User: The target is a VRR-NUC domain-containing protein from Pseudomonadota.

Target sequence: MSGLETRIQADIINFLIRDDRIAWVHRCNTGKSLVNGRMVEFGLGRGTADIIGMTCNGKFLAIEVKTPTGRISDHQRMWLKRVAMHGGLAAVVRSIDDVKASLNAGCGVVYGL

Starting minibinder: SRERERLLRRYREIAEILLQMIAAYPEARERMTAEDVRELREVLEEEDPAKAFRVVLRLGRKLAAILAEAERERARAQ

Here is the predicted structure of the unmutated complex.
Amino acid sequence: MSGLETRIQADIINFLIRDDRIAWVHRCNTGKSLVNGRMVEFGLGRGTADIIGMTCNGKFLAIEVKTPTGRISDHQRMWLKRVAMHGGLAAVVRSIDDVKASLNAGCGVVYGL
Amino acid sequence: SRERERLLRRYREIAEILLQMIAAYPEARERMTAEDVRELREVLEEEDPAKAFRVVLRLGRKLAAILAEAERERARAQ
């Protein structure tokens, strides 16, 4: 993940944590950590959305973050479409403005596709 | 009703994701209790959308807080 993408993602998380419409949010990262002296892998794995959460009115939130020129994989596209089909808020975003717009958009489609 | 079933499907999917997160993150496995896991599993069979919502709201917030703290701790250790 590029430094620009990482920075955009961090800004989006900081915005979502503070937004009254958002009940909880999680940055879906992966890595390794020491647990009882052993290295243990963590995270949901590749292909999941970068950010997941829930709105205060109970909608699942799934957000994929891209740089301005970044492309979404077919796997990510289908994952986000499934979220939208089940009534969640699914979006591909490149800025905080995109996040704000996605929160105001209707359900059933993936914002930014 | 159709709305009731739609809400229950939505909350059950959220509960399943929360259970996956607990399994996938060591700090969640350590700090989420057996009772928390049981409550999430009960959402999968719950017929009252309001009860299911309250569980995923409370435990989603708890889990997100645990994982945010774990991320800060990992960043400090680097």
């Amino acid at each position: 993940m590029s430094g620009l993408e990482t920075r955009i993602q961090a800004d989006i998380i900081n915005f979502l944590i503070r937004d009254d419409r958002i009940a909880w949010v999680h940055r879906c990262n992966t890595g390794k950590s020491l647990v009882n002296g052993r290295m243990v892998e963590f995270g949901l794995g590749r292909g999941t959305a970068d950010i997941i959460g829930m709105t205060c009115n109970g909608k699942f939130l799934a957000i994929e973050v891209k740089t301005p020129t970044g492309r979404i994989s077919d796997h990510q596209r289908m994952w986000l479409k499934r979220v939208a089909m089940h009534g969640g808020l699914a979006a591909v975003v490149r800025s905080i403005d995109d996040v704000k717009a996605s929160l105001n958009a209707g359900c059933g489609v993936v914002y930014g596709l | 009703s159709r709305e009731r079933e739609r809400l229950l499907r939505r909350y059950r999917e959220i509960a399943e994701i929360l259970l996956q997160m607990i399994a996938a993150y060591p700090e969640a496995r350590e700090r989420m209790t057996a009772e928390d896991v049981r409550e999430l599993r009960e959402v999968l069979e719950e017929e009252d959308p309001a009860k299911a919502f309250r569980v995923v709201l409370r435990l989603g917030r708890k889990l997100a807080a645990i994982l945010a703290e774990a991320e800060r701790e990992r960043a400090r250790a680097q």

All structures and binding outcomes here are computational predictions, untested by experiment.

What does the first round, A to G at position 64, do?

Reply: It ranks far worse than the starting design. Binder A64, in helix 4, grazes target W24 and V25, whereas glycine makes no lasting contact. Binder A24 also loses its hold on target G43, and binder Y25 on target F42. Glycine may loosen the helix as well as removing a methyl group. The start remains the running best.

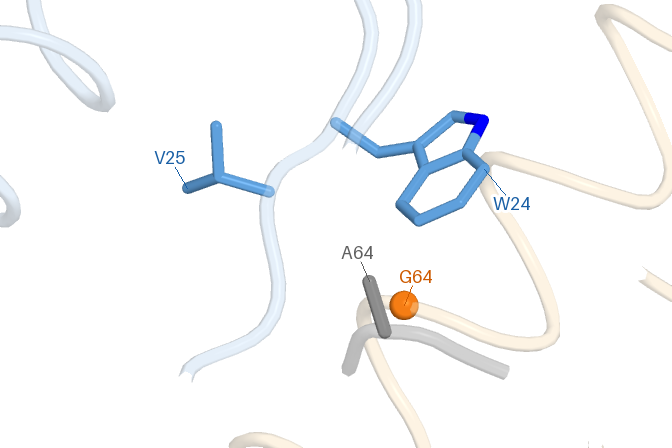
A to G at position 64 near target W24 and V25, with the old side chain gray, the new one orange and target residues blue. Only one of the repeated predictions is pictured each time, with dashes for its possible hydrogen bonds; the text counts only contacts that most of the models share.

User: What about L to A at position 18?

Reply: Predicted binding is sharply reduced. Binder L18, in helix 1, rests against target W24, and the alanine variant has no reliable placement on the target. Alanine is probably too short to cover the tryptophan ring.

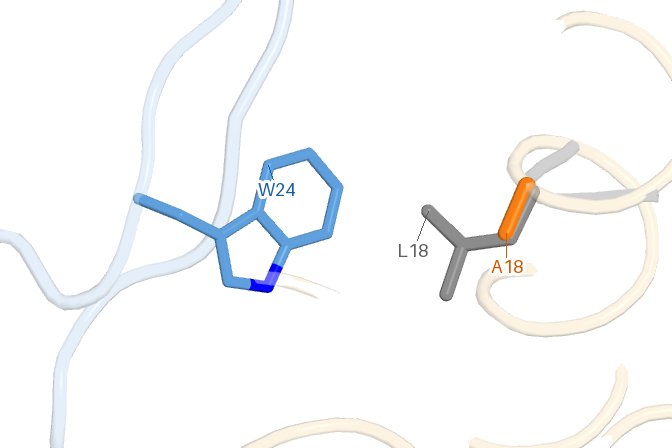
L to A at position 18, overlaid on the earlier pose, with target W24.

User: And R to H at position 61?

Reply: This is a much poorer predicted binder, with an uncertain binding mode. From helix 4, binder R61 hydrogen-bonds to the backbone of target A23 and lies against W24. Histidine likely lacks the reach to do both.

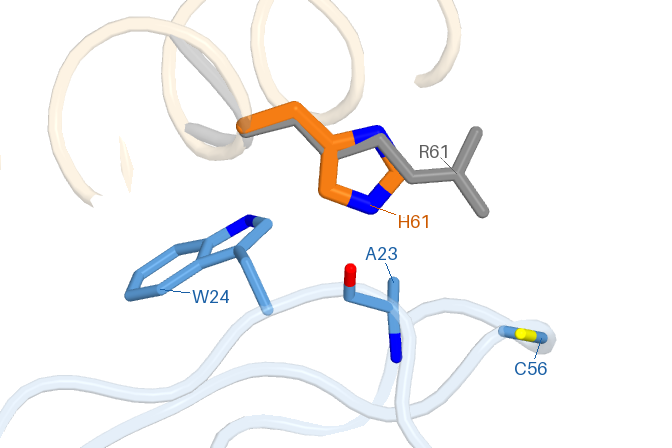
R to H at position 61, overlaid on the earlier pose, with target A23, W24 and C56.

User: How do A to S at position 24, L to F at position 67 and R to K at position 74 fare together?

Reply: They are predicted to be very damaging. Binder A24, in helix 1, nestles against target G43 and L44, with a backbone hydrogen bond to G43. In helix 4, L67 touches target H26 and R74 touches target F42. The variant finds no convincing pose, and no single mutation can be blamed.

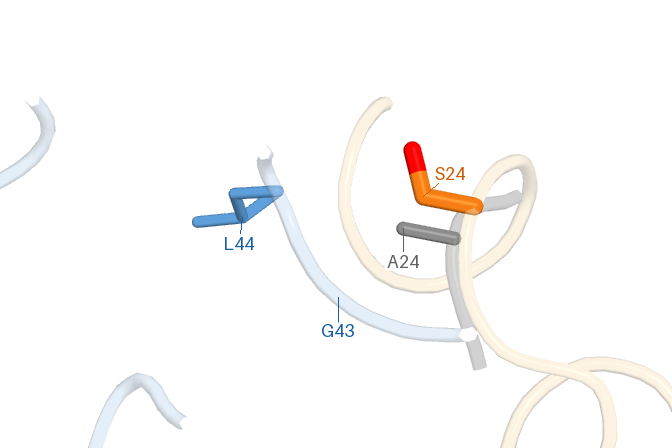
A to S at position 24, overlaid on the earlier pose, with target G43 and L44.

User: What happens with I to V at position 17, M to Y at position 21 and P to D at position 26?

Reply: The design ranks far worse and cannot be placed with confidence. In helix 1, binder I17 meets target F60, while M21 fits among target H26, L44 and I52. Binder P26, in helix 2, touches target V35. A rigid tyrosine may not fit where flexible methionine does, though the shorter valine or charged aspartate could also be responsible.

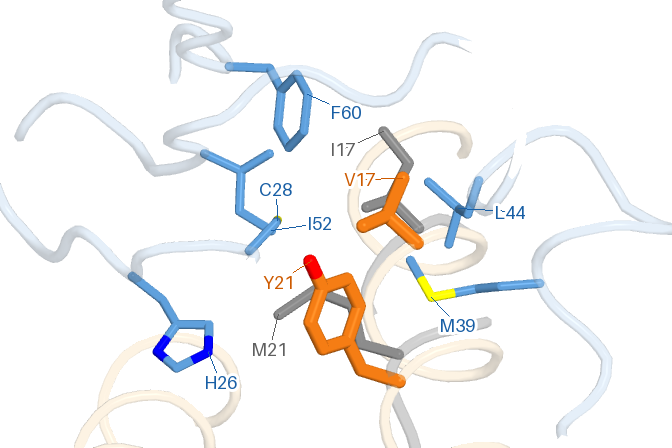
M to Y at position 21 and I to V at position 17, with target H26, C28, M39, L44, I52 and F60.

User: What does F to Y at position 53 do?

Reply: It greatly reduces predicted binding. Binder F53, in helix 4, sits against target M54, C56 and G58, and with tyrosine the pose becomes uncertain. The added hydroxyl may lack room or a hydrogen-bond partner there.

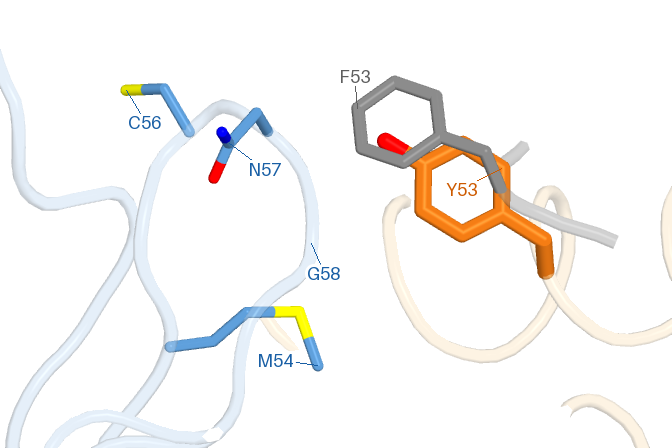
F to Y at position 53, with target M54, C56, N57 and G58.

User: How about L to I at position 57, A to F at position 64 and R to Q at position 74?

Reply: That combination is a far poorer predicted binder, with no dependable pose. All three lie in helix 4, where binder L57 contacts target M54, A64 brushes target W24 and V25, and R74 meets target F42. Phenylalanine might crowd that target strand, but its effect is not isolated.

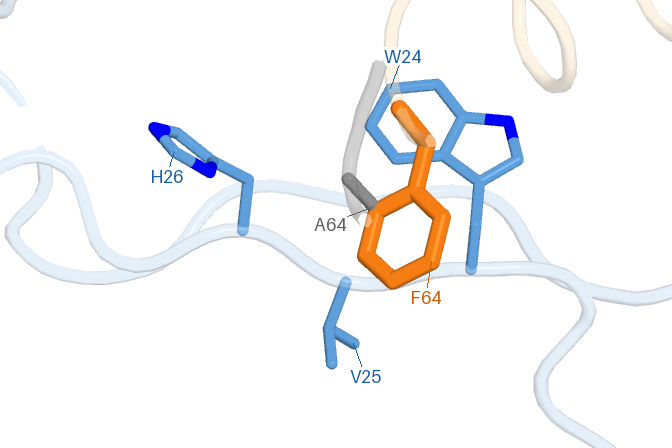
A to F at position 64, with target W24, V25 and H26.

User: And Y to Q at position 11?

Reply: The mutation is predicted to be highly damaging. Binder Y11, in helix 1, lies over target G58, and the glutamine variant has no settled position. Glycine leaves the backbone exposed, which plausibly suits a flat ring better than a flexible polar side chain.

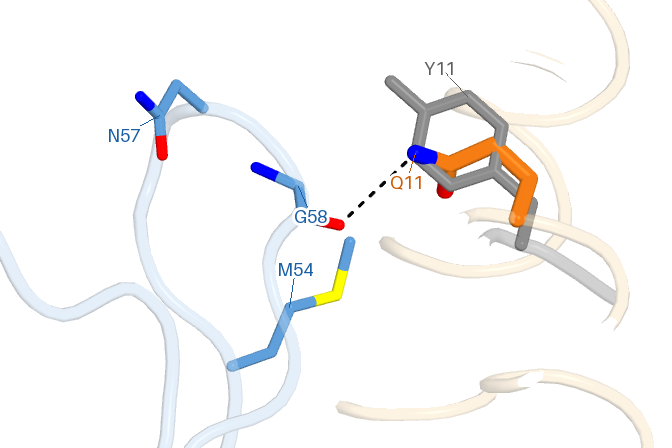
Y to Q at position 11, with target M54, N57 and G58.

User: What comes of I to L at position 17, G to Y at position 60 and L to T at position 67?

Reply: Predicted binding is heavily reduced, and the pose is unreliable. In the running best, binder I17 contacts target F60, binder L67 contacts target H26, and binder G60, in helix 4, just skims target W24. Tyrosine may need more room than that spot offers, although the other mutations could contribute.

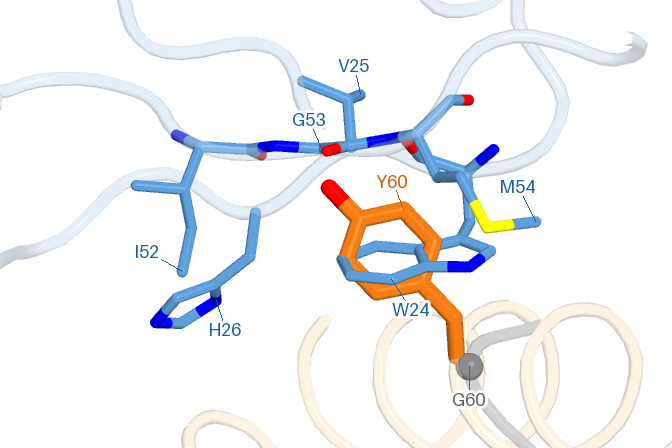
G to Y at position 60, overlaid on the earlier pose, with target W24, V25, H26, I52, G53 and M54.

User: What about R to N at position 10, G to W at position 60 and R to W at position 61?

Reply: This round ranks much worse, with no trustworthy placement. Binder R10, in helix 1, normally lies along target K59. The tryptophans add bulk beside target W24 and remove the arginine that bonds to target A23. Crowding is plausible, but the causes cannot be separated.

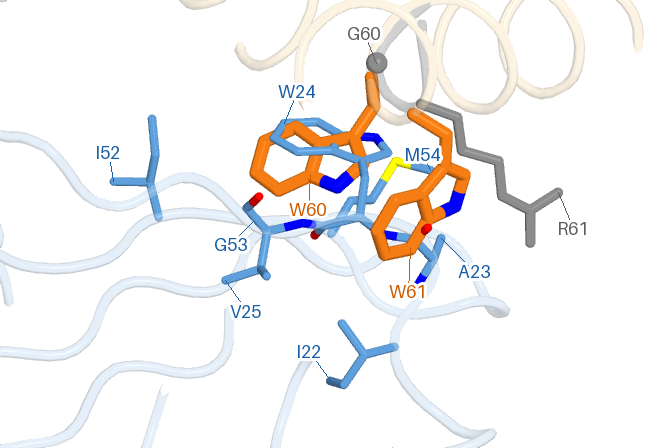
R to W at position 61 and G to W at position 60, overlaid on the earlier pose, with target I22, A23, W24, V25, I52, G53 and M54.

User: And G to L at position 60 alone?

Reply: It makes a much poorer predicted binder, again without a clear pose. Although binder G60 hardly touches target W24, the position does not seem to be spare space. Having no side chain probably lets helix 4 lie close to the target.

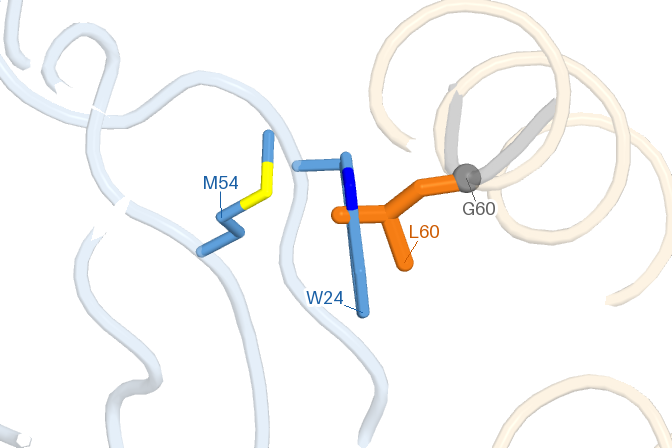
G to L at position 60, overlaid on the earlier pose, with target W24 and M54.

User: How does E to Q at position 71 fare?

Reply: Predicted binding is greatly reduced. Binder E71, in helix 4, forms a salt bridge with target R27, while the glutamine variant cannot be positioned reliably. The side chains are similar in size, which points to the lost negative charge.

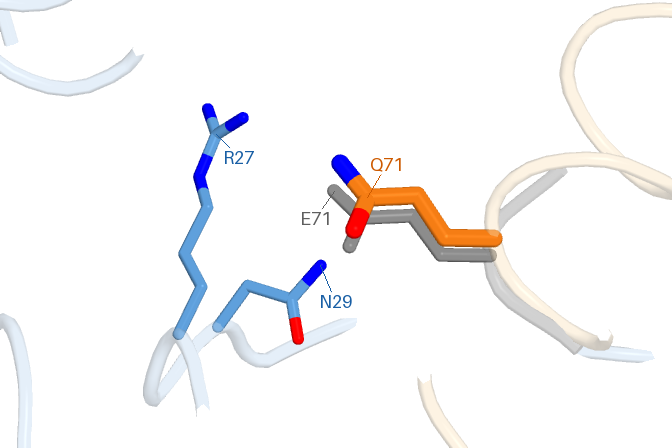
E to Q at position 71, overlaid on the earlier pose, with target R27 and N29.

User: What does R to E at position 74 do?

Reply: Predicted binding is greatly improved, and this becomes the running best. Binder R74 rested on target F42, whereas glutamate forms a salt bridge with target K32. A negative charge likely suits the area around target K32 and R27.

Helix 1 adjusts too: binder E13 gains contact with target F42, I17 reaches target L44, and Q20 hydrogen-bonds to the L44 backbone. Binder A24 leaves target G43 and binder Y25 leaves target F42, as in the first round, so those losses alone do not explain that earlier result.

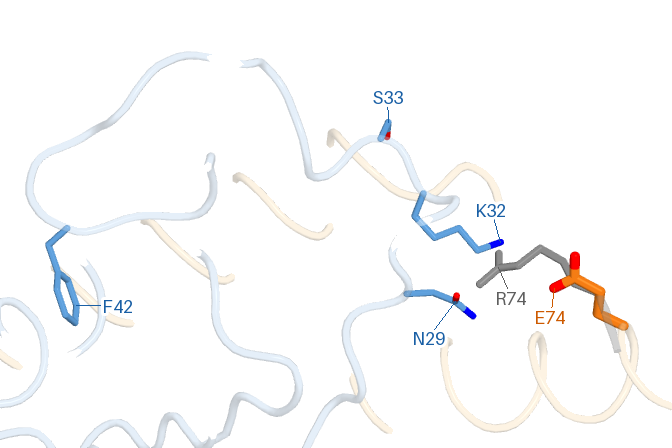
R to E at position 74, with target N29, K32, S33 and F42.

User: What about R to E at position 6, E to F at position 13 and Q to M at position 20?

Reply: These helix 1 mutations are predicted to be advantageous, and all carry forward into the new running best. Binder E13 touched target F42 and hydrogen-bonded to H86, while F13 packs among target F60, R82, V83 and H86. Binder M20 gives up glutamine's hydrogen bond and only brushes target L44, and position 6 makes no lasting contact either way.

Elsewhere, binder R9 reaches target H86 and binder Y25 gains target F42 and G43, while binder I17 loses target L44 and binder V56 loses target M54. Burying an aromatic ring at position 13 is a plausible source of the gain, but it is not tested alone.

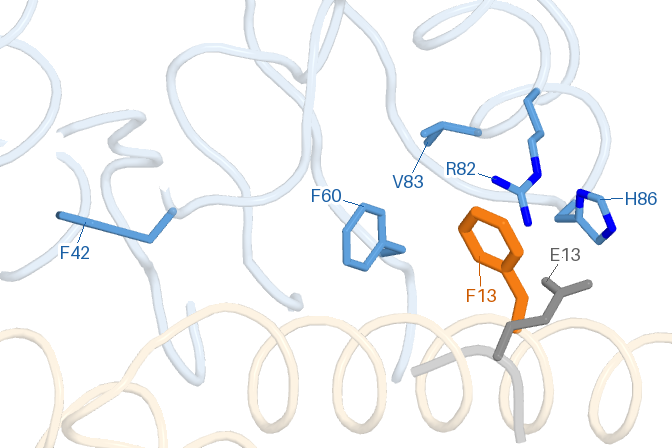
E to F at position 13, with target F42, F60, R82, V83 and H86.

User: How do Y to D at position 25, L to R at position 40 and G to I at position 60 fare?

Reply: They rank far worse than the running best and leave the pose in doubt. Binder Y25, in a loop, contacts target H26, F42, G43 and L44, and hydrogen-bonds to H26 and the N29 backbone. Aspartate is unlikely to replace all that, and isoleucine may crowd target W24. Binder L40, in helix 3, has no regular target contact. The individual effects are unknown.

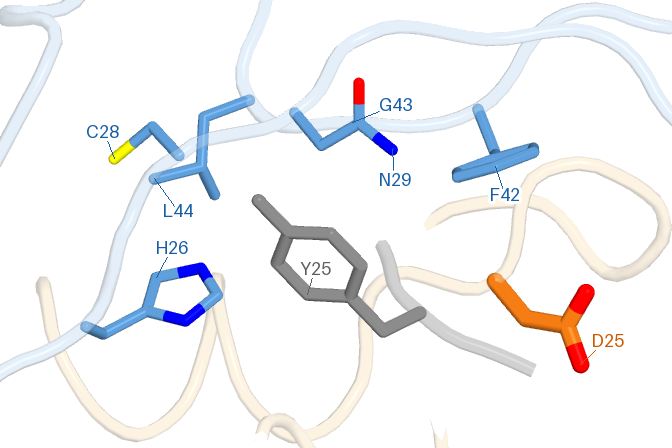
Y to D at position 25, overlaid on the earlier pose, with target H26, C28, N29, F42, G43 and L44.

User: What does G to L at position 60 do in the current running best?

Reply: It is again predicted to be very damaging, with no credible pose. The gains elsewhere apparently cannot offset a bulky side chain where glycine skims target W24.

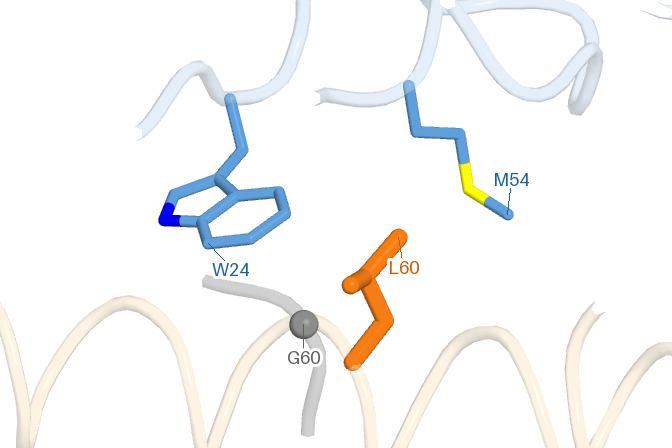
G to L at position 60, with target W24 and M54.

User: And R to L at position 10, A to S at position 24 and L to E at position 57?

Reply: The variant ranks much worse. Binder L10 keeps the contact with target K59 but loses G58, and binder S24 loses the packing and backbone bond with target G43. Binder E57 still meets target M54, placing a charge against a nonpolar side chain. The pose shifts, and binder Y25 lets go of target H26. Any of the mutations could contribute.

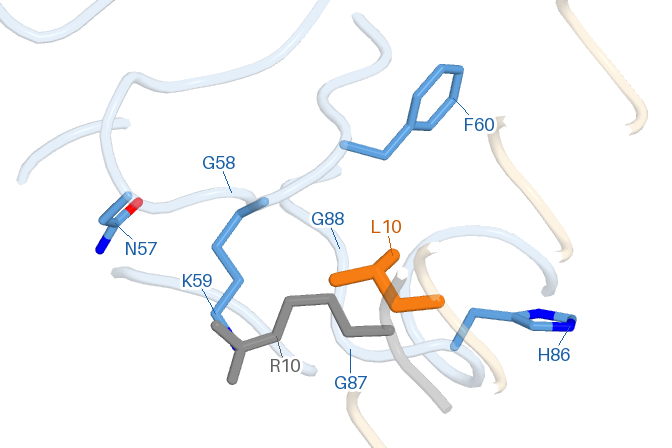
R to L at position 10, with target N57, G58, K59, F60, H86, G87 and G88.

User: Which design is best overall, and what does this target want?

Reply: The best carries R to E at position 6, E to F at position 13, Q to M at position 20 and R to E at position 74. It is a far better predicted binder than the start, with a confidently modelled interface.

Final sequence: SREREELLRRYRFIAEILLMMIAAYPEARERMTAEDVRELREVLEEEDPAKAFRVVLRLGRKLAAILAEAEREEARAQ

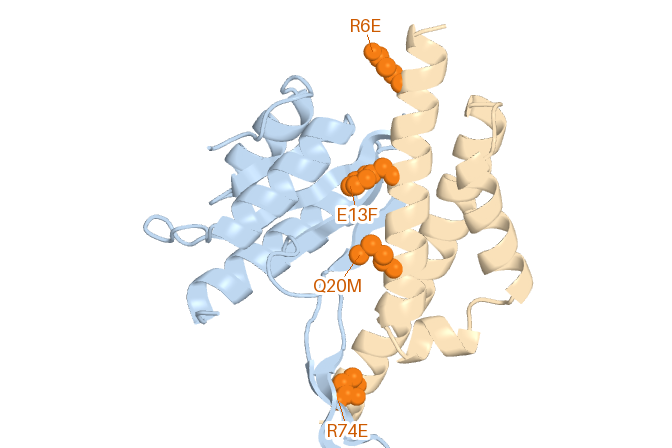
The final complex, with the target pale blue, the binder pale orange and side chains that differ from the start as orange spheres.

The predictions favor a largely nonpolar face built from helices 1 and 4. Single mutations support binder L18 against target W24, Y11 and F53 against target G58, and the long R61 reaching the target A23 backbone. Binder I14, I17, M21 and L57 cover the patch around target I52, M54 and F60, while F13 packs by target V83 and H86 and Y25 by target H26. These rest on contacts or grouped mutations, so they are less certain.

Glutamate is favored at binder positions 71 and 74, although neither salt bridge persists in the final model, so contacts only partly explain that preference. The predictions argue against bulk at binder position 60, glycine at 64, a hydroxyl on the ring at 53, and shorter side chains at 11, 18 or 61.